User: The target is a nitroreductase family deazaflavin-dependent oxidoreductase from a Deltaproteobacteria bacterium.

Target sequence: MTLELDDRESLMRASYIRLTATGRKTGERRTVELSFAVKGNEILCLAGDGGKVQWYQNLLSDPKVSIRVGNISLRGRAVKRISHPKKLAREILALFREKYGAAYVRDWYQGTDRAPVRIKVLGRKLD

Starting binder: DFYEKTYDLIVDVNGEKLPIRAIVTKSKETGGVYKVQIFYKGKLIVNGNLIPPVDVSESELKKQLKNIAKRALQ

In silico complex, binder last:
Amino acid sequence: MTLELDDRESLMRASYIRLTATGRKTGERRTVELSFAVKGNEILCLAGDGGKVQWYQNLLSDPKVSIRVGNISLRGRAVKRISHPKKLAREILALFREKYGAAYVRDWYQGTDRAPVRIKVLGRKLD
Amino acid sequence: DFYEKTYDLIVDVNGEKLPIRAIVTKSKETGGVYKVQIFYKGKLIVNGNLIPPVDVSESELKKQLKNIAKRALQ
């Protein structure tokens, strides 16, 4: 399922998303706020500490997520296997430079150890 | 909400390992702005602001604090 035009515009305007996933240890829902970029029907993120952060480990365990941006709630599924992770991370950094600014990305993202994340949007989640 | 955390870090300056203490504070009133004070031997060497990514890790924040301290000590 592709992103609706209105949802795409809302994502393009937003600085951050709220991503909710199932905690791998507790089964409880866990929500984090993330920097992100949109490409096609996908939401792209970078997971800190080489992917050791809890939210990324939760996605590896159960890839189903919900994503909230303003009043919009979306269902998503994290892509389990990424064939060229360093290439994807560089692509995400390029998108972050466009969105957040080159100086900001240089200061905070360049040279860091972050794992790339692709989340396919499956559709709206009705509240 | 109020956040304050102290980091005791070691920075390499011209081959010498120097201990520094960074005090980082953030409140709702500052938005996403972190206030940063860095001390070397009890002397304030940095007093400024940072705006880290919303999903910054602690190790990434520490790395930036060390870089800032290193520049101030050079």

Reply: Every structure and outcome here is a computed prediction, not an experimental measurement.

User: The first mutant has valine in place of Ile51, lysine for Pro53, glutamate for Asp55 and arginine for Ser59. On the target, Ile51's backbone hydrogen-bonds to Tyr104, Pro53 rests against Tyr104, Trp108 and Tyr109, Asp55 contacts Leu34, Ser35 and Arg114, and Ser59 hydrogen-bonds to Asp49. Is the predicted hold firmer?

Reply: No, far less firm, so the starting design remains the reference. No reliable pose emerges. Losing proline's rigid ring beside the target's aromatics may matter, but the mutations can't be judged separately.

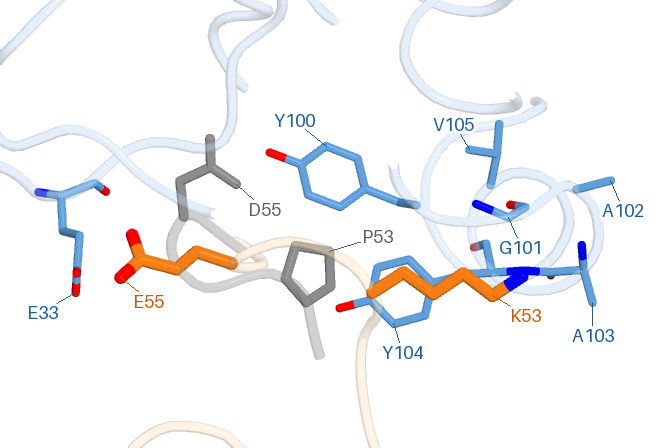
Glutamate for Asp55 and lysine for Pro53, overlaid on the earlier pose near the target's Glu33, Tyr100 and Tyr104, with old side chains gray, new ones orange and target residues blue. Throughout, dashed lines are the polar contacts of just the one model drawn; the description keeps to bonds found in a majority of the models.

User: Take isoleucine in place of Val54, which lies against the target's Tyr16, Glu33 and Leu34, and glutamate for Ser57, which hydrogen-bonds to its Asp49. Is that favourable?

Reply: No, it is predicted to be highly unfavourable, and the placement becomes uncertain. Glutamate could repel the target's Asp49, or isoleucine could crowd the loop.

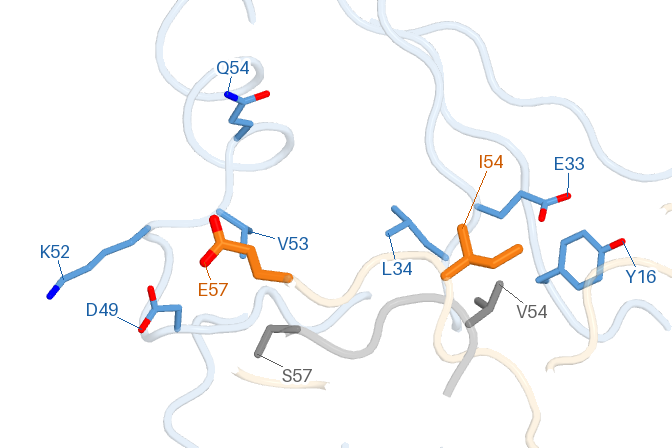
Isoleucine for Val54 and glutamate for Ser57, with the target's Tyr16, Glu33, Leu34 and Asp49.

User: Does serine in place of that same Val54, alone, weaken or strengthen modelled binding?

Reply: It weakens it greatly in the prediction, leaving no dependable pose. A small polar side chain probably can't replace valine's nonpolar contact with the target's Tyr16 and Leu34.

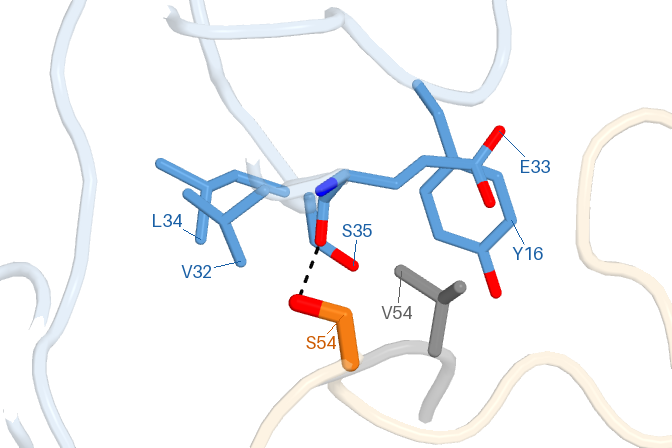
Serine for Val54, with the target's Tyr16, Glu33 and Leu34.

User: The binder's Tyr34, on its third strand, has no lasting target contact. Does arginine in its place hurt or help?

Reply: It helps predicted binding, and this mutant becomes the reference. Arg34 forms a salt bridge with the target's Glu33, and the pose shifts. The binder's Glu29 now pairs with the target's Arg18, while Thr30 meets its Val32 and hydrogen-bonds to its Glu33. The binder's loop at 51 to 53 gives up some contacts with Tyr104 and Trp108. Complementary charges along this target strand plausibly outweigh that loss.

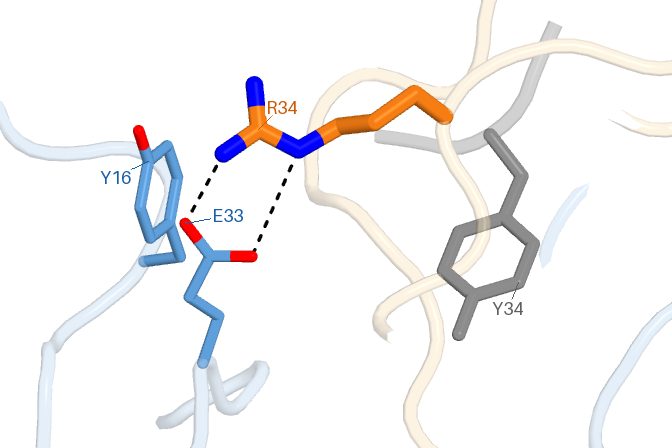
Arginine for Tyr34, with the old binder overlaid on the new pose, near the target's Tyr16 and Glu33.

User: What would you anticipate from aspartate in place of Glu29, alanine for both Gly31 and Arg34, and phenylalanine for Ile68? Glu29 and Arg34 make those salt bridges, Gly31 has no steady contact, and Ile68, on the helix, leans on the target's Asp107 and Trp108.

Reply: A steep predicted decline, with no trustworthy pose. Removing one salt bridge and shortening a partner in the other could explain it, though the added bulk may contribute.

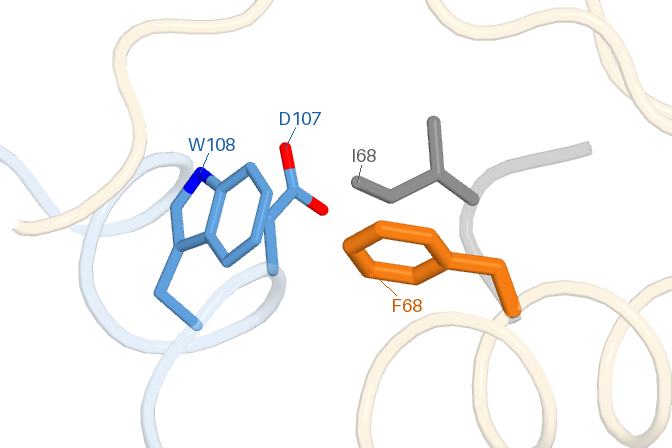
Phenylalanine for Ile68, with the target's Asp107 and Trp108.

User: Consider alanine in place of Gly31, glutamate for both Leu50 and Asp55, and glutamine for Arg71. On the target, Leu50 touches Trp108, Asp55 now hydrogen-bonds to Trp55, and Arg71 pairs with Asp107 beside the like-charged Arg106. How is the favourability of binding affected?

Reply: Its computed favourability drops sharply, and the binder finds no convincing position. Possible causes include losing the salt bridge to the target's Asp107 and putting a charge beside its Trp108.

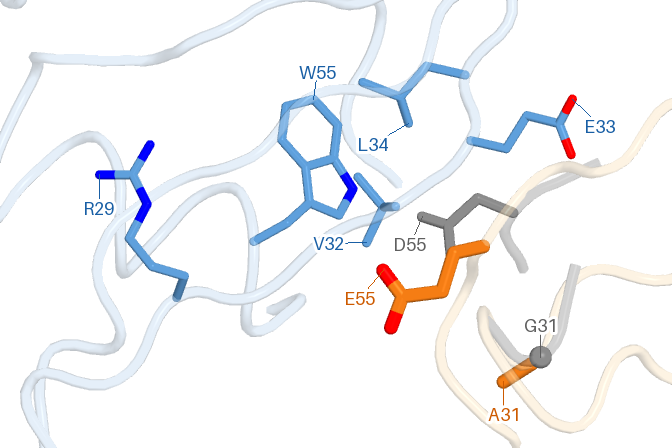
Glutamate for Asp55 and alanine for Gly31, with the target's Val32, Glu33 and Trp55.

User: Suppose tryptophan in place of Glu29, glutamine for Gly31, asparagine for Glu60 and isoleucine for Gln64. Glu29 pairs with the target's Arg18, Glu60 hydrogen-bonds to its Asp49 backbone despite their like charges, and Gln64 lies on its Trp108 and Thr112. Would the binder hold more firmly?

Reply: No, less firmly, the prediction says. Trp29 and Gln31 make no stable contact, Asn60 only grazes the target's Asp113, and Thr30 loses its hydrogen bond to Glu33. Ile64 keeps both neighbours, so the lost polar contacts seem the likelier cause.

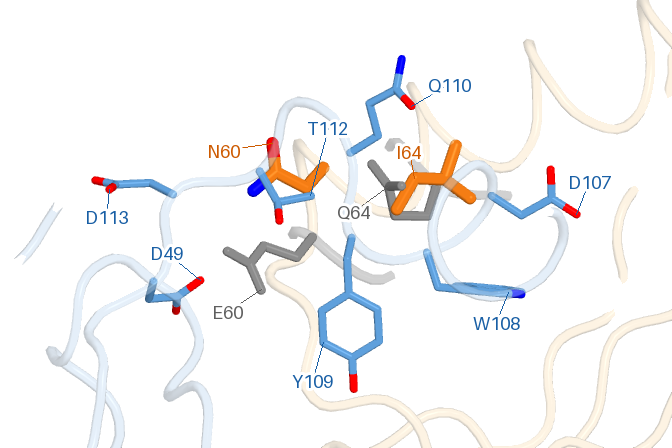
Isoleucine for Gln64 and asparagine for Glu60, with the target's Asp49, Trp108, Thr112 and Asp113.

User: In this pose Val54 sits against the target's Tyr104 and Trp108. Is tryptophan in its place favourable?

Reply: No, it is predicted to be unfavourable. The new ring contacts only the target's Trp108, and the binder's Leu61 and Gln64 lose touch with that residue. Hydrogen bonds gained by Ser57 and Arg71 don't compensate. The large ring probably pushes the helix away from Trp108.

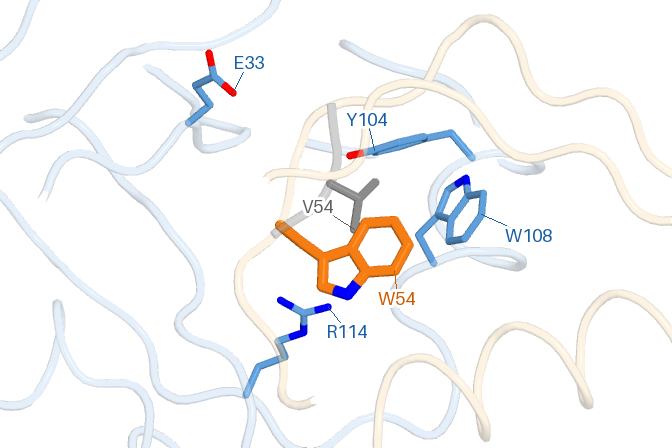
Tryptophan for Val54, with the target's Tyr104 and Trp108.

User: Take isoleucine in place of Thr30, phenylalanine for Gly31, serine for Glu60 and arginine for Gln64. Thr30 lies along the target's Thr31 to Glu33, hydrogen-bonding to the latter, and the others sit as before. Does binding weaken or strengthen?

Reply: Modelled binding weakens greatly, with no credible pose. Isoleucine lacks threonine's hydrogen-bonding hydroxyl, which may matter. Each mutant so far that replaces Gly31 fares worse, but none changes it alone.

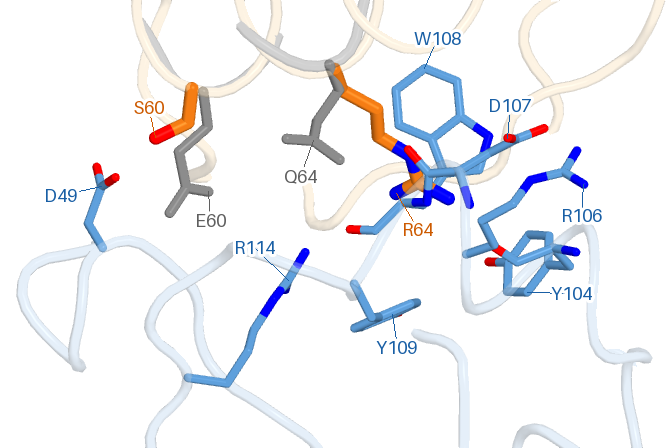
Serine for Glu60 and arginine for Gln64, overlaid on the earlier pose near the target's Asp49, Trp108 and Arg114.

User: Does leucine in place of both Asp55, bonded to the target's Trp55, and Gln64, against its Trp108 and Thr112, hurt or help?

Reply: Neither, by the prediction, so the reference stays. Leu55 trades the hydrogen bond for packing against the target's Val32 and Trp55. Leu64 keeps glutamine's neighbours, and Glu60 also reaches Thr112. Both sites seem to accept leucine, though opposing effects could be cancelling.

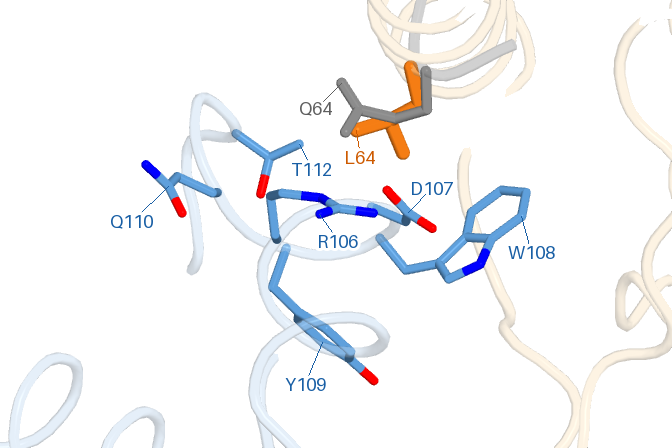
Leucine for Gln64, with the target's Trp108 and Thr112.

User: What would you expect from phenylalanine alone in place of that Gln64?

Reply: A large decline in predicted binding. Phe64 still touches the target's Trp108 but loses Thr112. A broad, rigid ring probably fits this space less well than a slimmer, flexible chain.

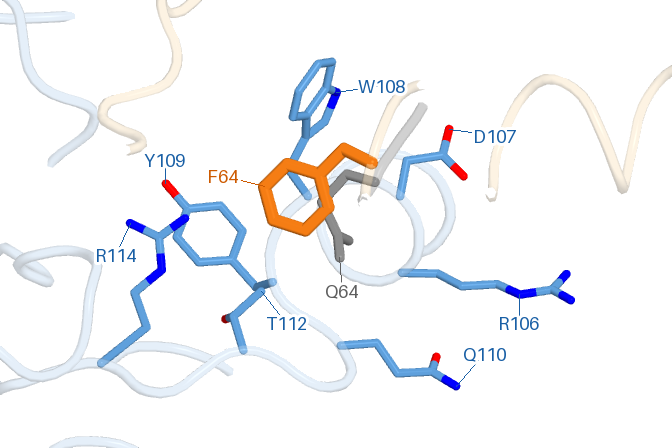
Phenylalanine for Gln64, with the target's Trp108 and Thr112.

User: The binder's Pro53 now rests on the target's Tyr16 and Glu33. How does asparagine in its place affect the favourability of binding?

Reply: It goes down in the prediction. Asn53 hydrogen-bonds to the target's Glu33 but leaves Tyr16. That bond apparently can't repay the loss of proline's aromatic contact and stiffening of the loop.

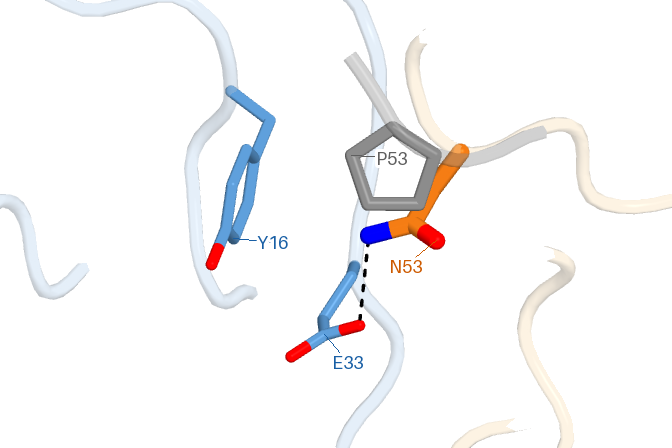
Asparagine for Pro53, with the target's Tyr16 and Glu33.

User: With asparagine in place of Leu50, which touches the target's Trp108, would the binder hold more firmly?

Reply: No, the predicted hold is about as firm as before, and the reference is unchanged. Asn50 has no steady contact, but Pro53 reaches the target's Leu34, and Asp55 reaches its Gly48 and Val53. Those gains may offset the loss.

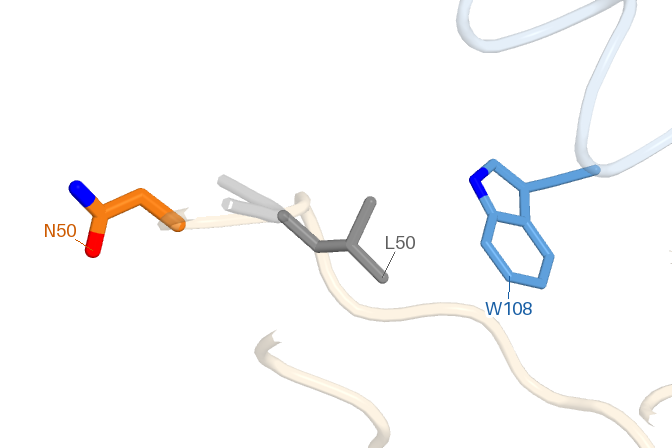
Asparagine for Leu50, with the target's Trp108.

User: Is serine in place of Gly32, a strand residue without steady target contact, favourable alongside leucine for Gln64, which sits on the target's Trp108 and Thr112?

Reply: Yes, the prediction is favourable, and both mutations enter the reference. Ser32 lies against the target's Glu33 and hydrogen-bonds to it, while Leu64 keeps the same neighbours. An extra donor for that carboxylate is a plausible reason, but neither mutation appears alone.

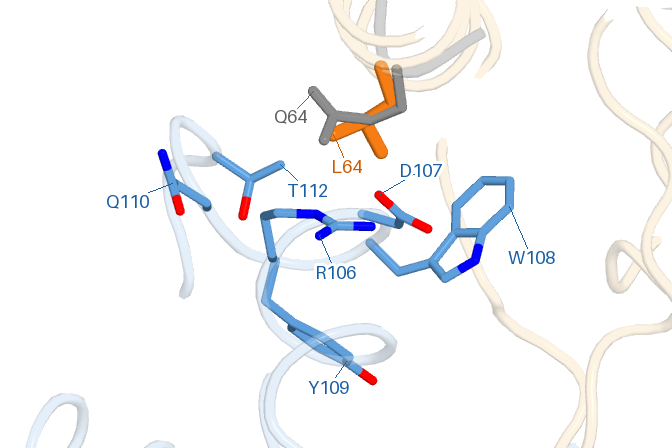
Leucine for Gln64, with the target's Trp108 and Thr112.

User: Consider arginine in place of Glu29, glutamate for Arg34, isoleucine for Glu60 and valine for Leu61. On the target, the first two pair with Arg18 and Glu33, Glu60 contacts Gly48 and Asp49, and Leu61 touches Trp108. Does binding weaken or strengthen?

Reply: It is predicted to weaken greatly, with no reliable placement. Both salt bridges would become like-charge pairs, a likely cause, although the helix mutations may add to it.

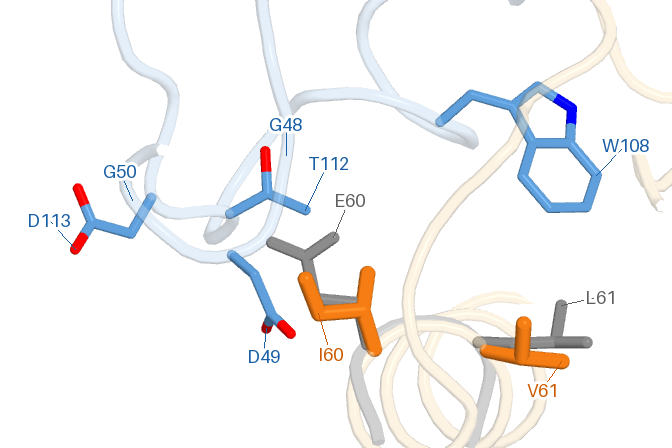
Isoleucine for Glu60 and valine for Leu61, overlaid on the earlier pose near the target's Gly48, Asp49 and Trp108.

User: The binder's Gly48, in a loop, makes no steady target contact. Does proline in its place hurt or help?

Reply: It hurts modelled binding. Pro48 makes no lasting contact either, while Pro52 loses its backbone hydrogen bond to the target's Tyr104, Glu60 leaves the target's Gly48, and Leu61 leaves its Trp108. Proline's restricted backbone may reposition the loop.

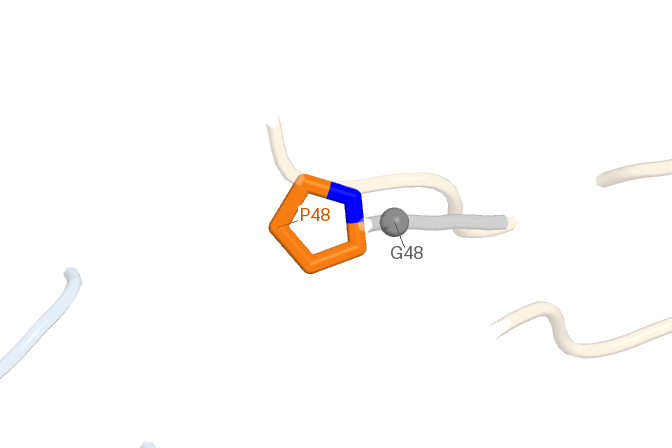
Proline for the binder's Gly48, with no target residue close enough to be drawn.

User: What would you anticipate from asparagine in place of Ser27, which grazes the target's Glu33, and glycine for Val54, which touches its Trp108?

Reply: A predicted decline. Asn27 hydrogen-bonds to the target's Glu33, but Gly54 only brushes Glu33 and Leu34. Ile51 takes over contacts with the target's Tyr100 and Tyr104 from Pro52, and Pro53 leaves Tyr16. Removing valine probably loosens the loop's fit.

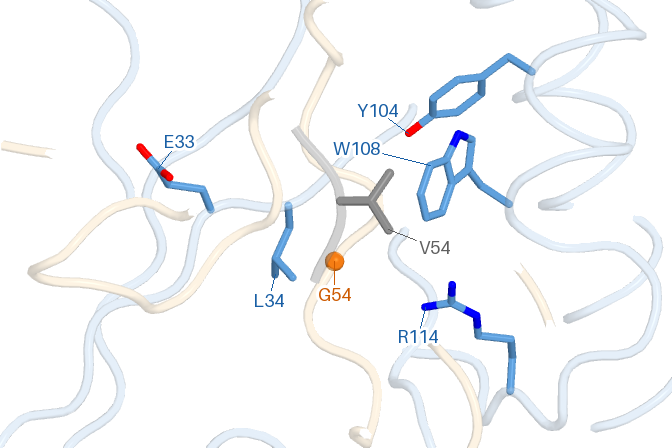
Glycine for Val54, with the target's Glu33, Leu34, Tyr104 and Trp108.

User: Take isoleucine in place of Leu18, aspartate for Gly42, proline for Gly48 and serine for Ile51. Ile51 skims the target's Ser15 and Tyr104, and the others have no steady contact. How is the favourability of binding affected?

Reply: Its computed favourability goes up, making this the reference. Pro48 now rests on the target's Trp108, and the binder's Asn49 gains a backbone hydrogen bond to that residue, though Leu61 loses contact with it. Ser51 touches the target only lightly, and Ile18 and Asp42 make no steady contact. Since proline alone fares worse, its effect seems to depend on the accompanying mutations. The smaller Ser51 might let the loop settle, but the contacts don't establish that.

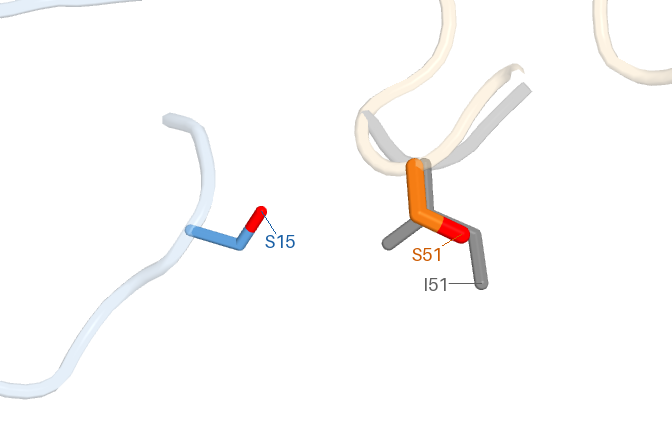
Serine for Ile51, with the target's Ser15.

User: Which design is best overall, and what does this target want from a binder?

Reply: That last mutant is best, with a confidently modelled interface and far better predicted binding than the start. It carries Ile18, Ser32, Arg34, Asp42, Pro48, Ser51 and Leu64.

Final binder: DFYEKTYDLIVDVNGEKIPIRAIVTKSKETGSVRKVQIFYKDKLIVNPNLSPPVDVSESELKKLLKNIAKRALQ

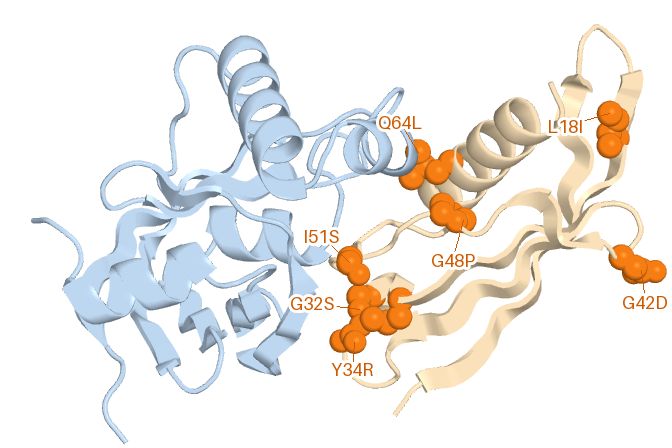
The whole final complex, with the target pale blue, the binder pale orange and side chains that differ from the start as orange spheres.

The predictions favour polar partners for the target's strands. Its Glu33 takes a positive charge from the binder's Arg34, the only mutation that helps by itself, and hydrogen bonds from Thr30 and Ser32. Its Arg18 pairs with the binder's Glu29.

They also favour modest nonpolar side chains against the target's aromatics. The binder's Val36, Pro48, Leu50, Val54, Leu64 and Ile68 surround Trp108, while Pro52 and Pro53 cover Tyr16, and Pro52 also meets Tyr100 and Tyr104. At the edges, the binder's Ser57 and Glu60 hydrogen-bond to the target's Asp49, Asp55 bonds to its Trp55, and Arg71 pairs with its Asp107. Binder positions 50 and 55 appear to allow some variation.

The predictions argue against aromatic rings at binder positions 54 and 64, shrinking Val54, trading Pro53 for asparagine, and introducing Pro48 by itself. Breaking the salt bridges or replacing Gly31 also looks risky, although that evidence comes only from combined mutations.